Design review of a minibinder against an Enterococcus Fis family regulator

An aspartate near the end of a helix marked this site on the target, a Fis family transcriptional regulator from Enterococcus. An arginine, a lysine and a leucine of the 79-residue starting binder all converged on it. Every structure and binding outcome described here came from a model, and none was measured.

Target sequence: MDFNELLSIYPNASLHALPASEPMLFSFPSKTGYIWIPKAQLSVTEMHLLQHLAEEKTLIHECDTHPWYRLLLLQKPIAITEGNYRIIQIAWNQTQRLDSTSWLEEIRIMMPQLVDAFFVTDQYAILIEKQDAHSFSTNELAGLFLALDGDFDSYSRIYVGYFHPSTVTFYKIFAEEEAIFSFFQSTRRQEAASDLAMLIVSYCTKQALASSYLLHALAAHWFSDSDLPLILTTLWDNQGNISSTAKELFMHRNTLQYKLDKFQQTSLLNLKETNQLFLCQLLIENFIDSVVS

Starting binder: SSPVSRRFLELLERIFDKILDLKRSGDFGRMLDLLDRFVQFIGAFSDSPKFRDNPEVQAALRSYAARSSELRRAFRRFL

Here is the predicted structure of the unmutated complex.
Amino acid sequence: MDFNELLSIYPNASLHALPASEPMLFSFPSKTGYIWIPKAQLSVTEMHLLQHLAEEKTLIHECDTHPWYRLLLLQKPIAITEGNYRIIQIAWNQTQRLDSTSWLEEIRIMMPQLVDAFFVTDQYAILIEKQDAHSFSTNELAGLFLALDGDFDSYSRIYVGYFHPSTVTFYKIFAEEEAIFSFFQSTRRQEAASDLAMLIVSYCTKQALASSYLLHALAAHWFSDSDLPLILTTLWDNQGNISSTAKELFMHRNTLQYKLDKFQQTSLLNLKETNQLFLCQLLIENFIDSVVS
Amino acid sequence: SSPVSRRFLELLERIFDKILDLKRSGDFGRMLDLLDRFVQFIGAFSDSPKFRDNPEVQAALRSYAARSSELRRAFRRFL
């Protein structure tokens, strides 16, 4: 419904650039700004109806402009050119204003293979990319988004999906990747960029880990009030190599070996066995709040 | 060259100009933080297949890497 049609019903309506701030005015979005109507002229039912129609019109516009919004968020089929596609999710954890129009313009130029790009909320955007020989790697995208953050004075975190063949059920892939990205945002990880390889083990085991008395008890017993979490996490990051671990910790090799030997004596673990070192890493990652990476 | 390459070069220039503005204003903390992000951005693309055969981009990446190293050396005491 355009503003002129509305005036025939509500002659005291007016068109403004901004939503109404006064409590006696009802306002809702239109194509050209915000329509203001005095509440005295509206029933509660009329206000709900006008708001619903404004929201439905916005949704119809998003479907017309962004076909992948229709596929992923409304789960409705769209025409998809044959190929492989990935979804990139971006979130901003800021109160700063982001110029979303300028940001989208910049990203579309930098990534011409994007078949769709849109904001779902003010702080969450989705990019859909068709695979090309020049598609960016996860590392290159991490660098690009750091640069865009510098340009826009913003702080973003991303999830880079892997490429999949086109399908009308792509919304199922998105639903799982959305859950994984939501999990990433709840973690204490400091990385700005993520992908499935980074997150899948922690994501799949989170519920079992959270509910396990055994694992909580082991983590508390082995790692409370010690420097072992830092030592063992560093050892894991160095693939079990003692010399490189000692170098990264700024610790003499003999001191490191003594600390590891003492832990092995009390735990009866062999940290040279990958599965046993991984058990330590899994416990530390999920139950120890003060590890600094 | 391509619109992607041109915009990439413009992004390099804009960020480095911001780094120089922060240096000029004496905000060395923010300058060094942005410089660290800039170095990561350059590093991510130094061996990128997307620009491997683009001499203008490769020359720009090398130039900005050298200029970034010079700034880091000059302001090392604030790191």

That aspartate, D151, faced binder helix 1, as did target E106 and M110. Binder helix 2 lay along the target helix carrying G143 and A147, and the following loop reached target F136 and E140. Each design was made from the best one so far, called the parent.

1. K18E replaced a helix 1 lysine that hydrogen-bonded to the backbone of target G150 and D151 and rested against D151. Versus the parent, the variant was predicted to bind far more weakly. It had no reliable pose. Glutamate cannot donate those hydrogen bonds, and the acidic surroundings probably repelled it.

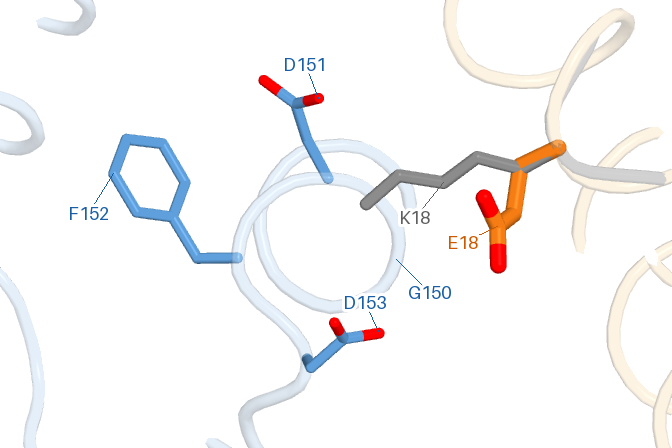
K18E is laid onto the parent's pose near target G150, D151 and D153, with the old side chain gray, the new one orange and target residues blue. The close-ups each come from a single predicted structure, whose polar contacts are dashed; the description keeps to bonds found in a majority of the models.

2. L11F changed a helix 1 leucine that sat against target A147 and D151. The prediction was that this greatly weakened binding. The model settled on no dependable placement, perhaps because a rigid ring needed more room than the leucine had occupied.

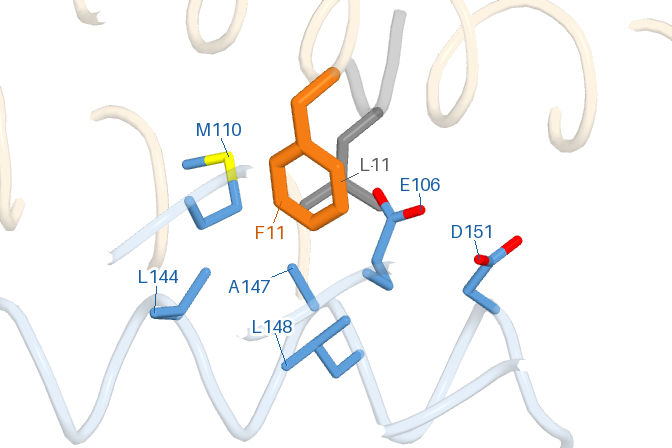
L11F is shown with target M110, L144, A147 and D151.

3. K18Y put tyrosine in place of the lysine bonded to the backbone of target G150 and D151. One would expect this variant to bind much more weakly than the parent. Its pose was uncertain. A bulky, neutral ring was probably a poor substitute for a flexible, positive side chain at this acidic helix end.

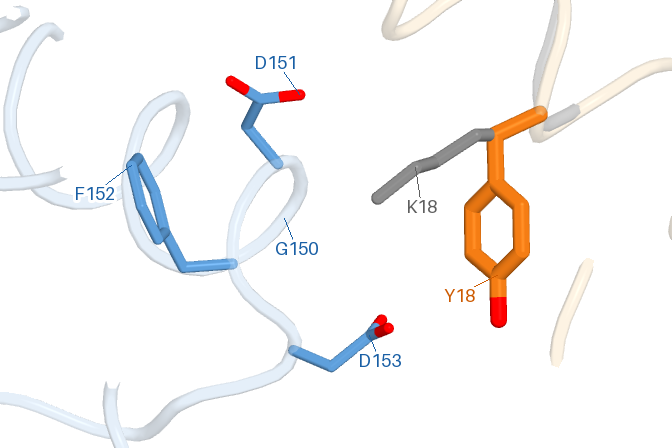
K18Y is overlaid on the parent's pose beside target G150, D151, F152 and D153.

4. R37I changed a helix 2 arginine that leaned on target Y155. Set against the parent, the variant had far weaker predicted binding. No trustworthy pose emerged to explain why, though a nonpolar side chain branched close to the backbone may have suited this position badly.

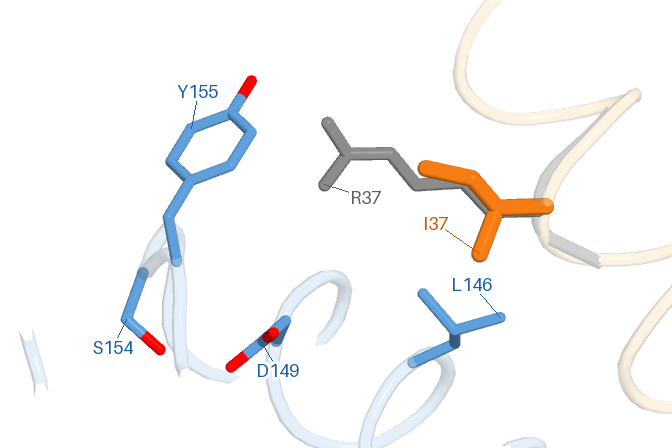
R37I is overlaid on the parent's pose near target L146, D149, S154 and Y155.

5. F8L trimmed a helix 1 phenylalanine that touched target M110. The model indicated that this strengthened binding, and the edit was carried forward. Leucine still reached M110, while binder S48 gained packing against target E140 and binder F41 lost contact with target L144. The smaller hydrophobic group may have let the helices settle more comfortably.

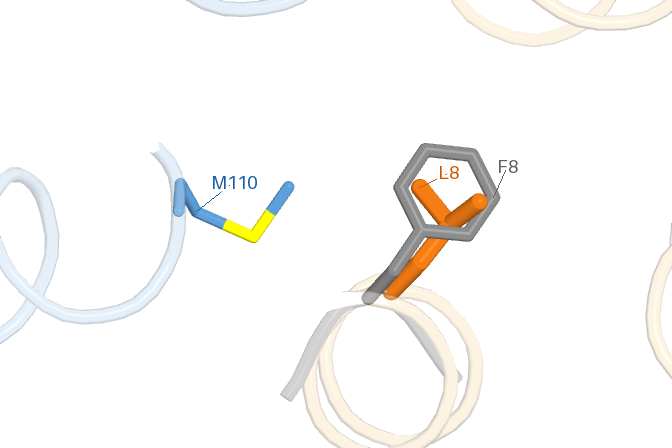
F8L is shown beside target M110.

6. R14H and K50F came together. Binder R14, in helix 1, formed salt bridges with target E106 and D151. Binder K50, in the loop, lay against target H134, S135 and F136, bonded to the S135 backbone and paired with E140. The variant would be expected to bind far less tightly than the parent. It had no reliable pose. Removing positive charges opposite acidic residues was a plausible cause, but neither edit could be blamed separately.

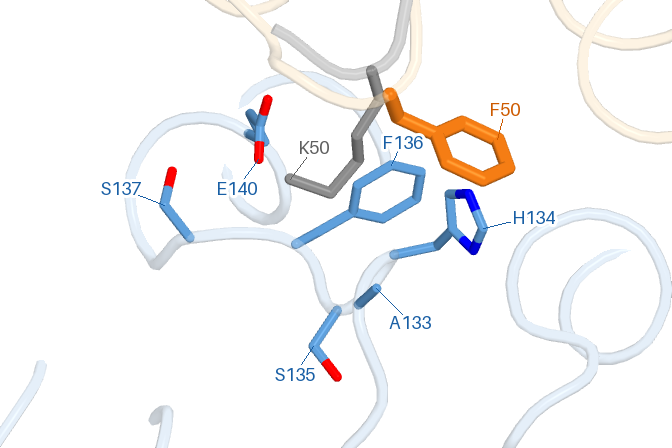
K50F is shown with target H134, S135, F136 and E140.

7. S48A removed the hydroxyl from a loop serine that touched and hydrogen-bonded to target E140. Relative to the parent, computed binding was weaker. Alanine kept the packing without the bond, and binder K50 lost its S135 contacts and E140 salt bridge, although binder F45 gained target G143. The hydroxyl probably helped organize the loop around E140.

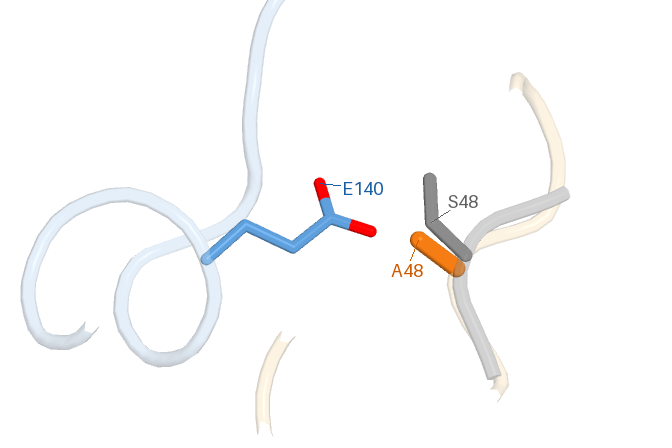
S48A is shown beside target E140.

8. A44I enlarged a helix 2 alanine that rested on target N139. The edit was predicted to strengthen binding and joined F8L in the parent. Isoleucine reached both N139 and G143. Binder F45 also gained G143 and binder K50 packed against target E140, while binder L8 drew back from target M110. Fuller coverage of the surface left open by the glycine may have helped.

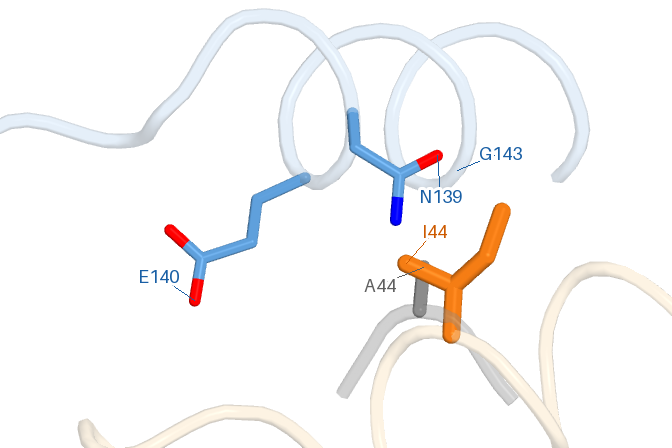
A44I is shown with target N139, E140 and G143.

9. L8Y replaced the helix 1 leucine, which by then only grazed target M110. One would expect much weaker binding than the parent's. Tyrosine bonded to the M110 backbone and touched M110, F136 and L144, and binder L11 gained target A147. However, binder V4 and R7 lost M110, and K50 lost its bond to target S135. The ring seemed to make its contacts at the expense of others.

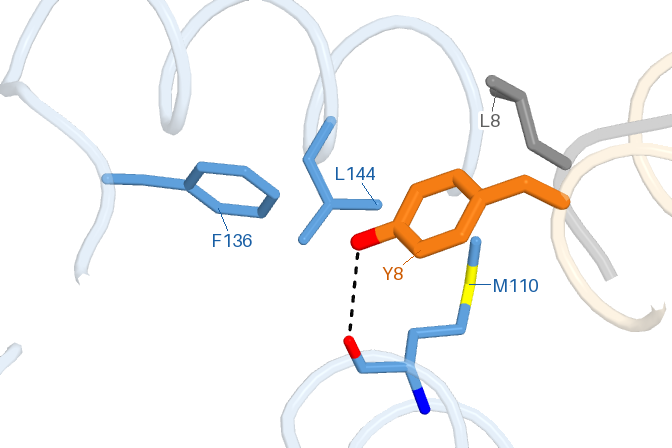
L8Y is shown with target M110, F136 and L144.

10. P49Y changed a loop proline that scarcely reached target E140. Compared with the parent, the variant was modelled as binding far more weakly. Tyrosine bonded to the backbone of target A133, but binder K18 lost packing on D151, binder K50 lost packing on E140, and binder D33 lost a hydrogen bond to target Y155. Proline's rigidity may have held the loop in a useful shape.

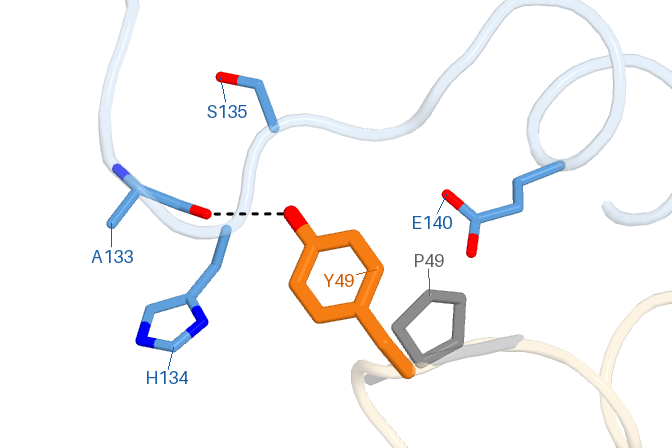
P49Y is shown with target A133, H134, S135 and E140.

11. S48P replaced the loop serine that packed against and bonded to target E140. The prediction was a large loss of binding. Proline touched E140 without the hydrogen bond. Binder K50 lost its packing there, while binder F51 gained target F136. As with alanine, the missing hydroxyl was a likely cause, perhaps compounded by a constrained backbone.

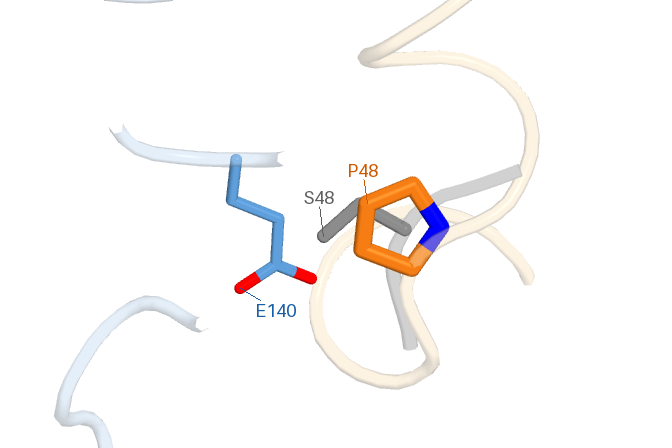
S48P is shown beside target E140.

12. D17N neutralized a helix 1 aspartate that had no lasting contact with the target. The variant would be expected to bind about as tightly as the parent, which was retained. Asparagine made no stable contact either, suggesting that this charge mattered little to the interface.

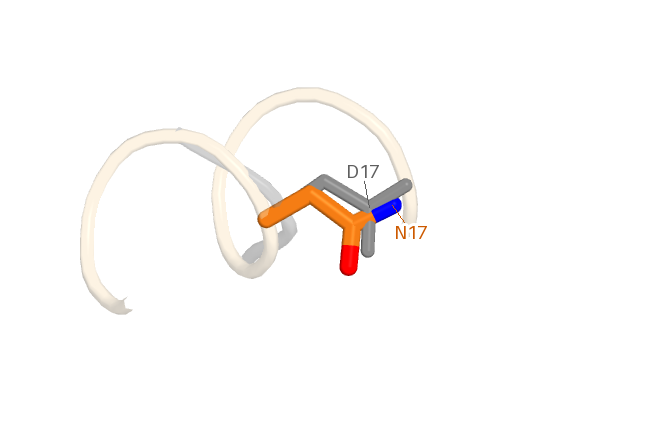
D17N is shown with no target residue close enough to draw.

13. L8R and R14S changed two helix 1 residues, the leucine that brushed target M110 and the arginine that bridged target E106 and D151. Versus the parent, predicted binding was far weaker, and no dependable pose emerged. Either a charge beside the hydrophobic M110 or the removal of the salt bridges could have been responsible.

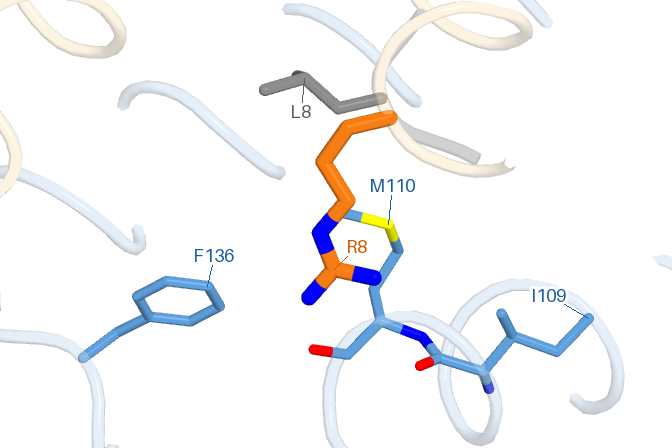
L8R is overlaid on the parent's pose near target I109, M110 and F136.

14. R37N and I44A changed two helix 2 residues, the arginine then lying against target L146 and Y155 and the isoleucine touching target N139 and G143. The pair was predicted to strengthen binding, and both edits were kept. Binder N37 retained only L146, and A44 only N139. The bond from binder D33 to Y155 disappeared, as did the packing of binder F45 on G143 and K50 on E140, so the contacts did not explain the gain. This design differed from design 5 only by R37N yet surpassed its successor, which pointed to a benefit from the small, polar asparagine. Whether restoring alanine helped alongside it remained unknown.

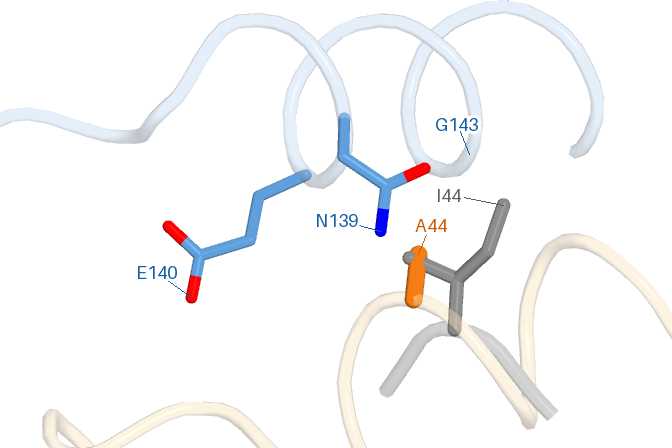
I44A is shown with target N139, E140 and G143.

15. F45M replaced a helix 2 phenylalanine nestled among target F136, E140 and L144. One would expect this variant to bind more weakly than the parent. Methionine kept only E140, and binder A44 lost target N139. Binder F41 gained L144 and binder K50 bonded to the backbone of target H134, but these apparently could not replace the broad face of the ring.

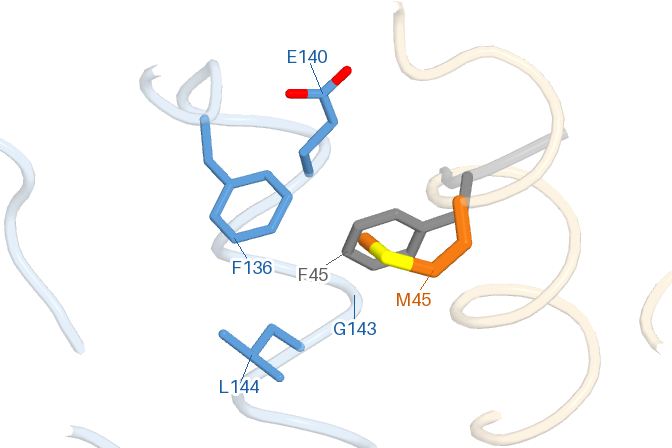
F45M is shown with target F136, E140, G143 and L144.

16. K18H changed the helix 1 lysine, which bonded to the backbone of target G150 and D151 and by then formed a salt bridge with D153. Against the parent, computed binding was far weaker. Histidine kept only the G150 bond, while binder R30 paired with D153. As glutamate and tyrosine had also suggested, the position seemed to need lysine's reach and positive charge.

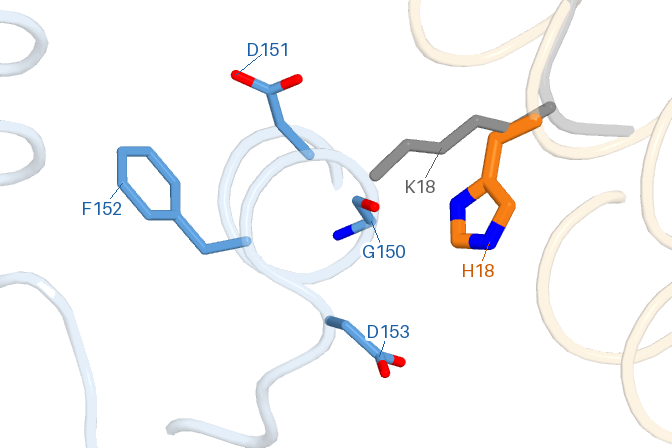
K18H is shown with target G150, D151, F152 and D153.

Design 14 was the best overall. It differed from the start by F8L and R37N, had a confidently modelled interface, and was predicted to bind far better than the starting binder.

Final binder: SSPVSRRLLELLERIFDKILDLKRSGDFGRMLDLLDNFVQFIGAFSDSPKFRDNPEVQAALRSYAARSSELRRAFRRFL

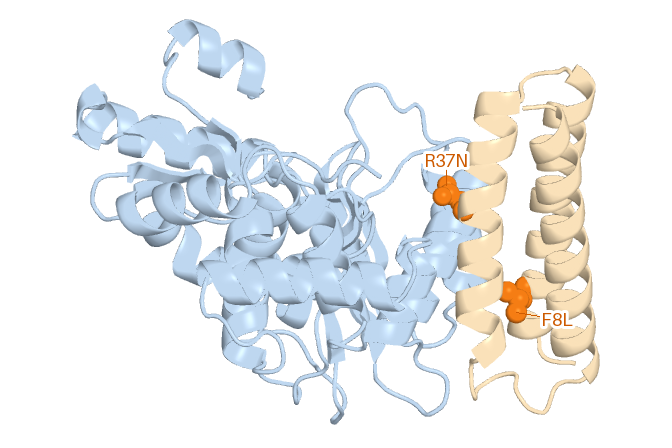
The final complex is shown with the target pale blue, the binder pale orange and the side chains changed by F8L and R37N as orange spheres.

The predictions favored positive side chains facing the target's acidic patch: lysine at binder position 18 for G150, D151 and D153, and probably arginine at 14 for E106 and D151, although R14 was never edited alone. In the binder loop they favored serine at 48 to bond with target E140 and proline at 49. Binder K50 also engaged E140, but it too was changed only in a pair.

For packing, the predictions preferred leucine to the aromatic residues tried at binder positions 8 and 11, and phenylalanine to methionine at 45, opposite target F136 and L144. Binder I15 and F41 covered target A147 but went untested. Position 37 did best with a small polar amide beside target L146, and improved designs carried either alanine or isoleucine at 44. The models argued against isoleucine at 37, against stripping positive charge from the interface, and against adding tyrosine at 8 or 49, where new contacts came with the loss of existing ones.